# A minibinder for restriction endonuclease subunit S

Target, subunit S from Thiolapillus sp. (possibly a single domain): RMSGKEAKAVVPKLRFPEFREAGAWEEKEVGEIFKVTRGEVLSMRLVSDMPSETTPYPVYSSQTKNNGLSGYYSDFLYENAITWTTDGANAGDVNYRPGKFYCTNVCGVLINNDGYANVFIAELLNTITRKHVSYIGNPKLMNGVMAKIKIILPPLPEQQKIAHCLSSLDEVIGLQAKKVQALKQHK

Starting binder, 64 residues: MVNISKLSDEQLLKFVRKNKKNPDFVIFLSVIIEAQGGDVDEFLEFIESDDDDDFRRFRRRFRR

A model of the two together, with the target as the first chain:
Amino acid sequence: RMSGKEAKAVVPKLRFPEFREAGAWEEKEVGEIFKVTRGEVLSMRLVSDMPSETTPYPVYSSQTKNNGLSGYYSDFLYENAITWTTDGANAGDVNYRPGKFYCTNVCGVLINNDGYANVFIAELLNTITRKHVSYIGNPKLMNGVMAKIKIILPPLPEQQKIAHCLSSLDEVIGLQAKKVQALKQHK
Amino acid sequence: MVNISKLSDEQLLKFVRKNKKNPDFVIFLSVIIEAQGGDVDEFLEFIESDDDDDFRRFRRRFRR
Repeated sequence: RMSGKEAKAVVPKLRFPEFREAGAWEEKEVGEIFKVTRGEVLSMRLVSDMPSETTPYPVYSSQTKNNGLSGYYSDFLYENAITWTTDGANAGDVNYRPGKFYCTNVCGVLINNDGYANVFIAELLNTITRKHVSYIGNPKLMNGVMAKIKIILPPLPEQQKIAHCLSSLDEVIGLQAKKVQALKQHK
Repeated sequence: MVNISKLSDEQLLKFVRKNKKNPDFVIFLSVIIEAQGGDVDEFLEFIESDDDDDFRRFRRRFRR
């Protein structure tokens, strides 16, 4: 009777009109959807502070500032994927990473080339992962634990619509922030 | 990109109040709330009332 799978697998109360007949959202494990992998060790001496033609690829690590952006590098490991911080104070932090990027070995990586690696899924996971971080010793959210996290999600076309709406709102908020900053500089 | 899950209560309140007349926004955020197991009725109640008490009730459940 309690909040079992049936309570989490229901048709959402509100839905975009084109998805009214799409059926219930389904519960899946992260490992059923994604290849769960990891970044690679990289010496920070090899990482440039600014992008250039020779170092165009962002490097992500575990820091809280700049959503983990540590600099730029000459090579990449992944493309259009989700990362999370596996170790440290920021363990469980989840971000969608568009384009080609490198990430260090304190980042886990969720790979899916069919469209499940998107900003909506990253936002959803980012609201869930803290409950799964182990705080015994150094905080950790390891690959095996991430792979077993259960999420309830819509069909892929609906995810793409939601992700598009997120991107459109981000543009509006970004433009307003630039406008406020420009007005302050005039004074 | 805006990470809605990382917004402070003040930022989210301002964002929702600014966009509450946009049906796509209302649908979008209710969908996120549903995915987290949150209470969509409390969210809709806040949207209709624009009352700080309703926001605080909704936010206690959604902040996760």

The site combined a hydrophobic helical surface, including target Phe120, Leu124, Ile162 and Leu166, with a loop spanning Pro12 to Phe16. The binder laid its second helix across this surface, while its N-terminal loop reached a polar patch around target Asp93, Asn95 and Glu123.

All structures and binding outcomes here were computational predictions, and none was measured. Each design was made from, and compared with, the best one so far, called the reference.

## Design 1: M1R and D24M

Together, M1R and D24M were predicted to weaken binding, so the starting binder remained the reference. Its Met1 had rested against target Val119 and Asp170, and its Asp24, in the second helix, against target Phe16. The variant could not be placed reliably on the target, leaving no contacts to explain the result.

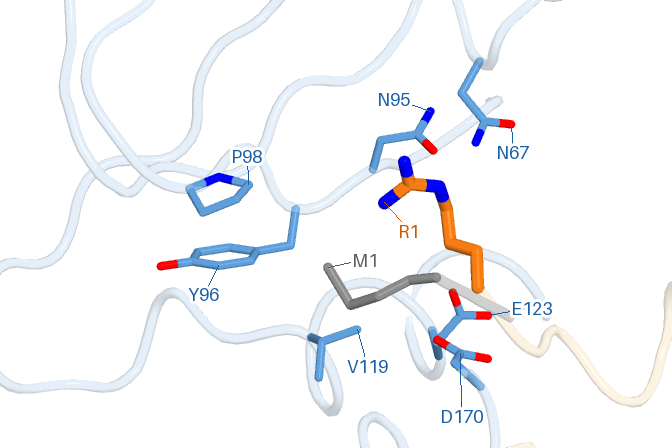
M1R near target Val119, Glu123 and Asp170, with the old side chain gray, the new one orange and target residues blue. These views use one predicted model apiece and draw its polar contacts as dashes; the description keeps to bonds found in a majority of the models.

## Design 2: N3S and F28M

N3S with F28M was predicted to strengthen binding, and this design became the reference. Binder Asn3 had only grazed the polar patch, whereas Ser3 hydrogen-bonded to target Glu123. In the second helix, Met28 kept the ring's contacts with target Leu166 and Leu169 but exchanged Ile162 for Cys165. Binder Ile32 also reached target Leu166. Either the hydrogen bond or the more adaptable methionine may have helped.

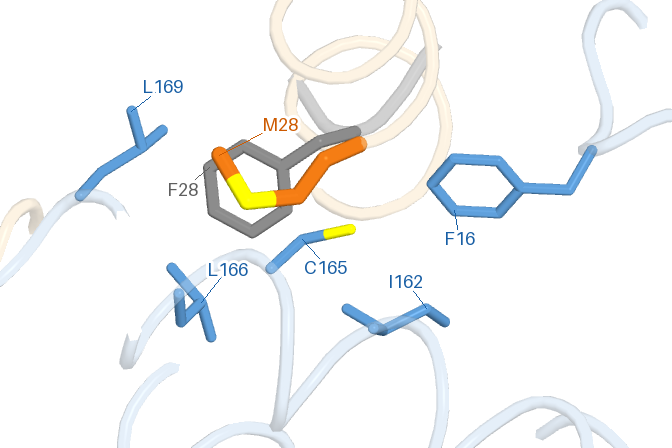
F28M among target Ile162, Cys165, Leu166 and Leu169.

## Design 3: F15L and V31A

Predicted binding strengthened greatly with F15L and V31A, and both were carried forward. The smaller side chains kept the same partners: binder Leu15, in the first helix, met target Leu169 and Ile173, and binder Ala31, in the second, met target Trp25 and Ile162. Contacts elsewhere were both gained and lost. Less bulk may have let the helices settle more comfortably, although the contacts did not explain so large a gain.

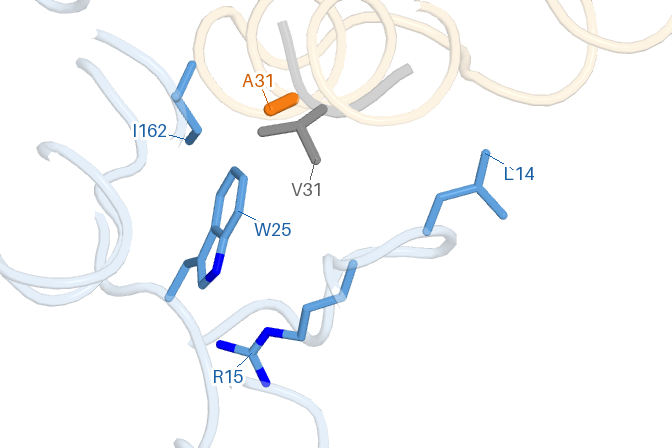
V31A beside target Trp25 and Ile162.

## Design 4: A31F and A35F

A31F and A35F were predicted to weaken binding severely. Binder Phe31 touched more of the target, adding Pro12, Arg15 and Phe16. One helical turn along, however, Phe35 lost the backbone hydrogen bond that Ala35 had made with target Ile152, and binder Ile32 left target Phe120. The rings probably propped the helix out of position despite their extra contacts.

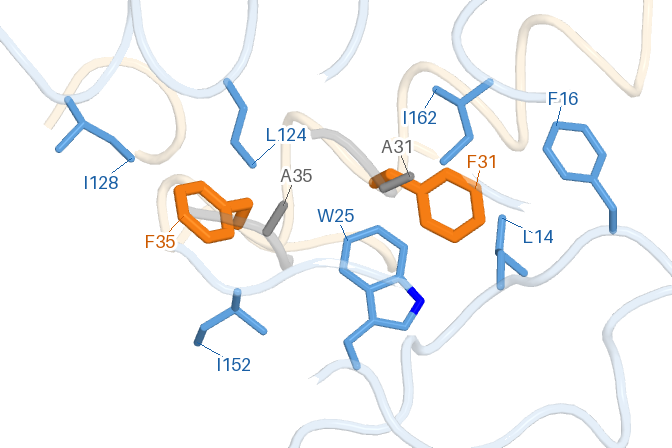
A31F and A35F with target Phe16, Trp25, Leu124 and Ile152.

## Design 5: E34W and A35M

Combining E34W with A35M made predicted binding much weaker. Binder Trp34 still lay along the target loop, but without the glutamate's hydrogen bond to the backbone of target Lys13. Binder Met35 touched target Trp25, Leu124 and Ile152, yet gave up the backbone bond to Ile152. Added hydrophobic surface apparently could not replace these polar links.

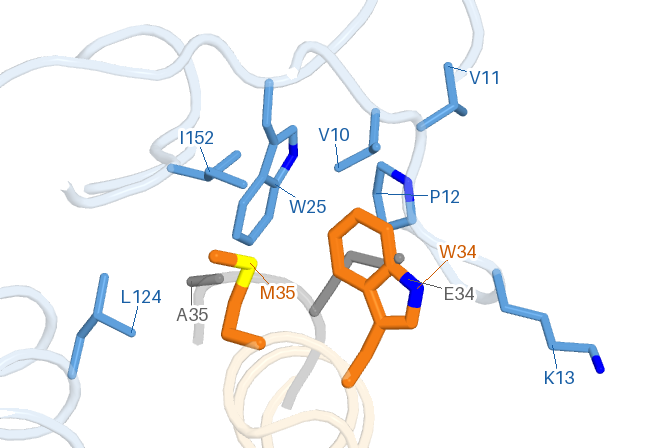
E34W and A35M near target Pro12, Lys13, Trp25 and Ile152.

## Design 6: I4K and I27Q

The changes I4K and I27Q were predicted to weaken binding sharply. In the reference, the backbone of binder Ile4 bonded to target Glu123, and binder Ile27 covered target Leu14, Arg15 and Phe16. No dependable arrangement emerged for the variant, so a loss of hydrophobic packing was only a plausible explanation.

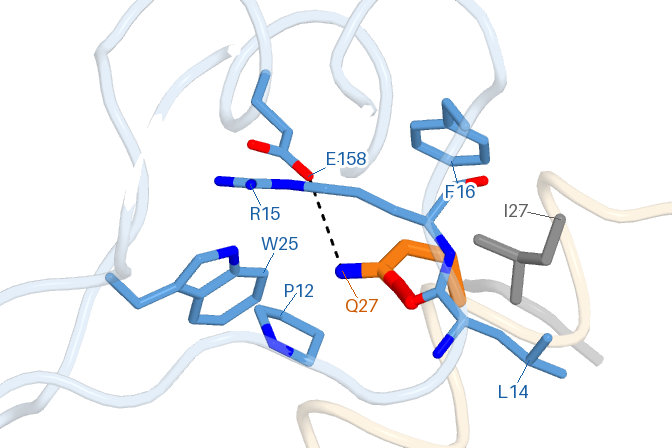
I27Q beside target Leu14, Arg15 and Phe16.

## Design 7: V2I and A35Y

With V2I and A35Y, computed binding weakened greatly. Binder Ile2 retained the valine's contact with target Ile173 and added a backbone hydrogen bond to Asp170. Binder Tyr35 reached target Trp25 and Ile128 but lost the backbone bond to Ile152. As with phenylalanine and methionine, bulk at position 35 seemed the likelier cause.

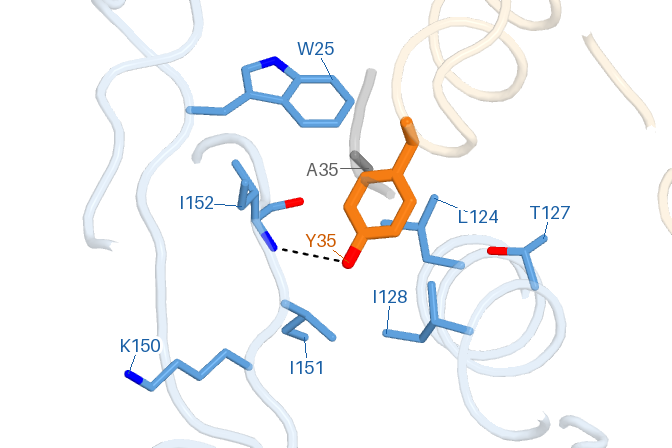
A35Y among target Trp25, Leu124, Ile128 and Ile152.

## Design 8: S30W and D41Q

Weaker binding was predicted for S30W with D41Q. Binder Trp30 found no partner beyond target Leu14, which serine had already touched. In the third helix, Asp41 had formed a salt bridge with target Lys13, whereas neutral Gln41 made no lasting contact. Losing that charge pair may have contributed.

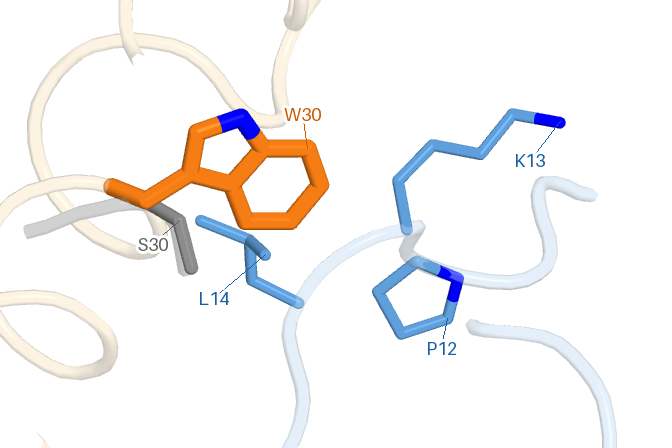
S30W beside target Pro12, Lys13 and Leu14.

## Design 9: S3T and I32A

S3T and I32A brought a large predicted weakening of binding. Binder Thr3 stayed against target Glu123 but lacked the serine's hydrogen bond. Binder Ile32 had spanned target Phe120 and Leu166, while Ala32 merely brushed Phe120, probably leaving a hydrophobic gap. The backbone bond from binder Ala35 to target Ile152 also disappeared.

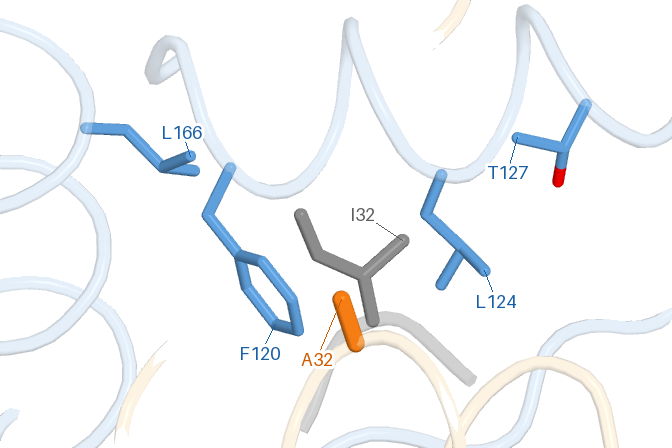
I32A near target Phe120, Leu124 and Leu166.

## Design 10: A35S and V40P

A35S and V40P were predicted to strengthen binding, and both entered the reference. Binder Ser35 preserved the backbone bond to target Ile152 and added a side-chain hydrogen bond to that residue's backbone, suggesting room for a small hydroxyl group. In the third helix, Pro40 touched target Lys13 as valine had, and neighboring binder Asp39 gained a salt bridge to that lysine. Either change could have supplied the benefit.

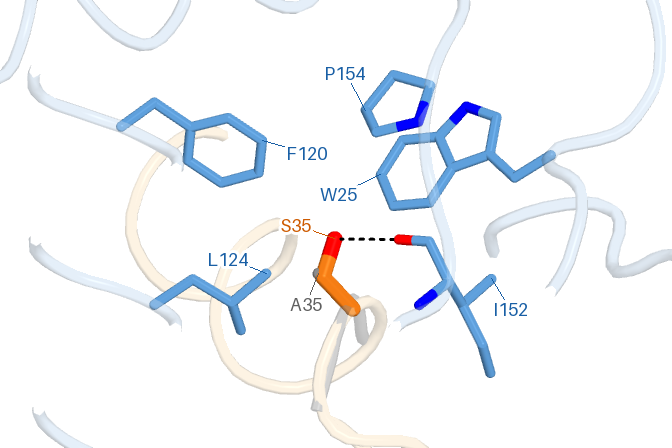
A35S with target Phe120, Leu124 and Ile152.

## Design 11: R17Q and Q36S

Against the new reference, R17Q and Q36S were predicted to weaken binding. Neither arginine nor glutamine at binder position 17, in the first helix, engaged the target consistently. Binder Gln36 had hydrogen-bonded to target Thr127 and leaned on Ile128, but Ser36 scarcely reached either and was probably too short.

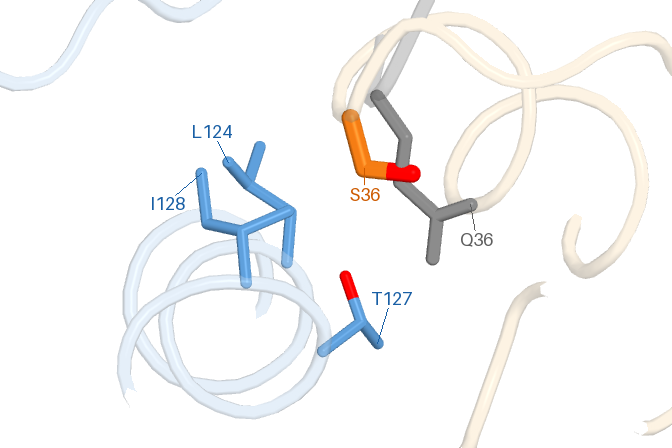
Q36S near target Leu124, Thr127 and Ile128.

## Design 12: V2I and S35Y

Pairing V2I with S35Y was predicted to weaken binding greatly. Binder Ile2 reproduced the valine's contacts with target Asp170 and Ile173. Binder Tyr35 stayed against target Leu124 but lost the serine's hydrogen bonding to Ile152, again suggesting that a large side chain kept the backbones apart.

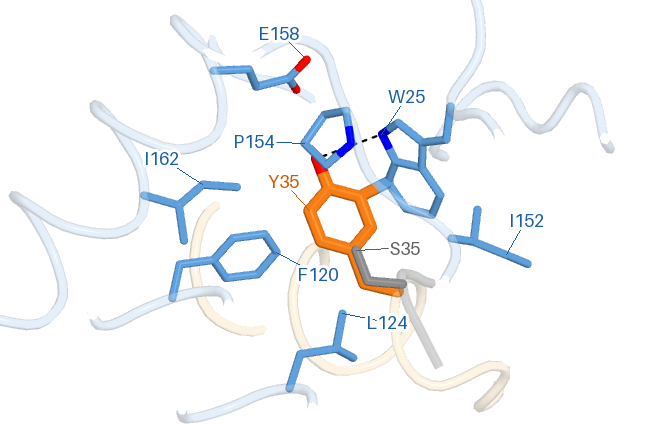
S35Y among target Trp25, Leu124 and Ile152.

## Design 13: S30L and I32R

Modelled binding became far weaker with S30L and I32R. Binder Leu30 simply kept the contact with target Leu14. Binder Arg32 remained beside target Phe120 and formed a salt bridge with Glu123, but left Leu166. The links from binder Gln36 to target Thr127 and from binder Asp39 to target Lys13 also broke. A charged group seemed poorly suited to this hydrophobic position, even with an acidic partner.

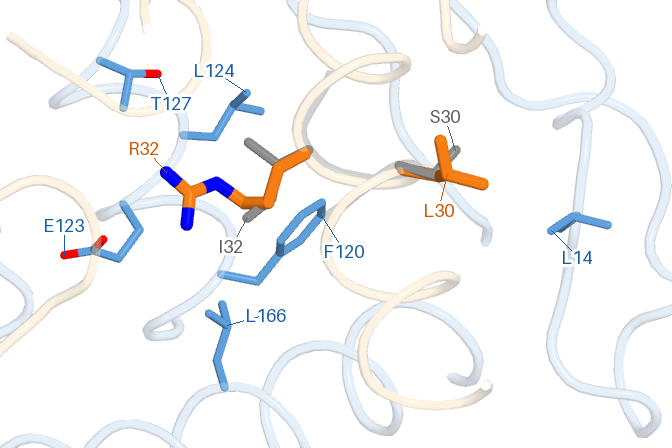
I32R and S30L with target Leu14, Phe120, Glu123 and Leu166.

## Design 14: M1K and A31L

M1K and A31L were predicted to weaken binding substantially. The binder's first residue only skimmed target Asp170 in either form. Binder Leu31 added target Pro12 and Phe16 to the alanine's partners, while binder Glu34 lost contact with target Trp25. Crowding at position 31 was the likelier cause, consistent with the valine and phenylalanine designs.

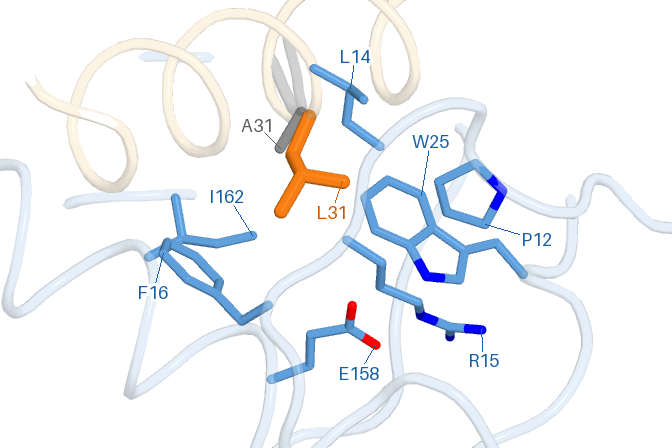
A31L among target Pro12, Phe16, Trp25 and Ile162.

## Design 15: K6R and I32A

Much weaker binding was predicted for K6R with I32A. Binder Arg6 kept the lysine's salt bridge to target Asp93 and hydrogen bond to Asn95, trading a bond to Asn67 for one to the Val94 backbone. Binder Ala32 again lost target Leu166 and hardly reached Phe120. Its recurrence in a much poorer design implicated I32A, although that change was never tested alone.

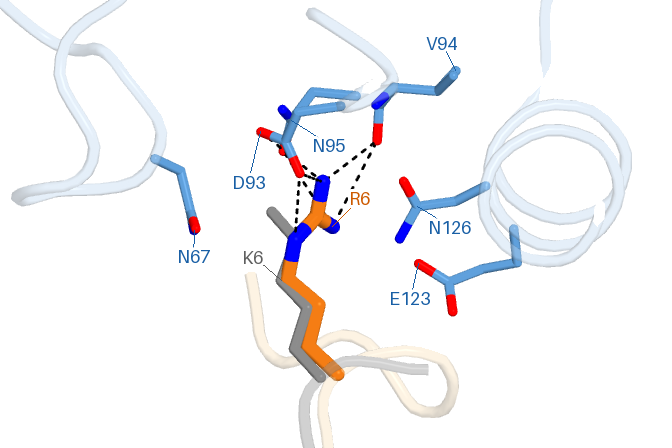
K6R near target Asn67, Asp93, Val94 and Asn95.

## Design 16: S5R and F25H

S5R and F25H weakened predicted binding markedly. Binder Ser5 had hydrogen-bonded to target Glu123 and Asn126, whereas Arg5 formed a salt bridge with Glu123 and bonded to Asn95. Binder His25 kept the phenylalanine's contact with target Leu169 and added a hydrogen bond to Ser168. The binder shifted, however, and its Ser3, Ile4 and Lys6 lost polar links to target Glu123 or Asp93, which probably outweighed the gains.

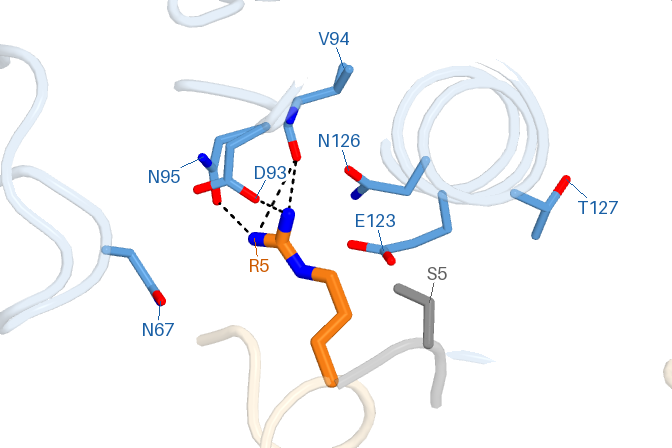
S5R near target Asp93, Asn95, Glu123 and Asn126.

## The resulting binder

Design 10 was the best overall, carrying N3S, F15L, F28M, V31A, A35S and V40P, and was predicted to bind far more strongly than the starting binder.

Final sequence: MVSISKLSDEQLLKLVRKNKKNPDFVIMLSAIIESQGGDPDEFLEFIESDDDDDFRRFRRRFRR

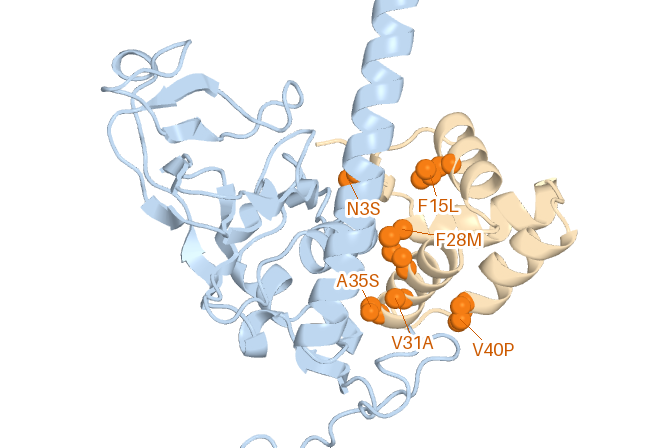
The final complex, with the target pale blue, the binder pale orange and side chains differing from the start as orange spheres.

## What the target wanted from a binder

Because changes came in pairs, preferences at single positions remained inferences. The predictions favored a second helix with hydrophobic side chains at positions 27, 28 and 32: isoleucine against target Leu14 and Phe16, methionine against Cys165, Leu166 and Leu169, and isoleucine between Phe120 and Leu166. Beside these they favored small residues, with binder Ala31 facing target Trp25 and Ile162, and binder Ser35 bonding to the backbone of target Ile152.

Around this core, the preferred design used binder Ser3 and Ser5 for target Glu123, a basic residue at position 6 for target Asp93, and the longer polar Glu34 and Gln36 for the target's Lys13 backbone and Thr127. Its acidic residues at 39 and 41 paired with target Lys13.

The predictions disfavored bulk at binder positions 31 and 35, a shortened or charged residue at 32, and changes that gained contacts at the expense of established hydrogen bonds.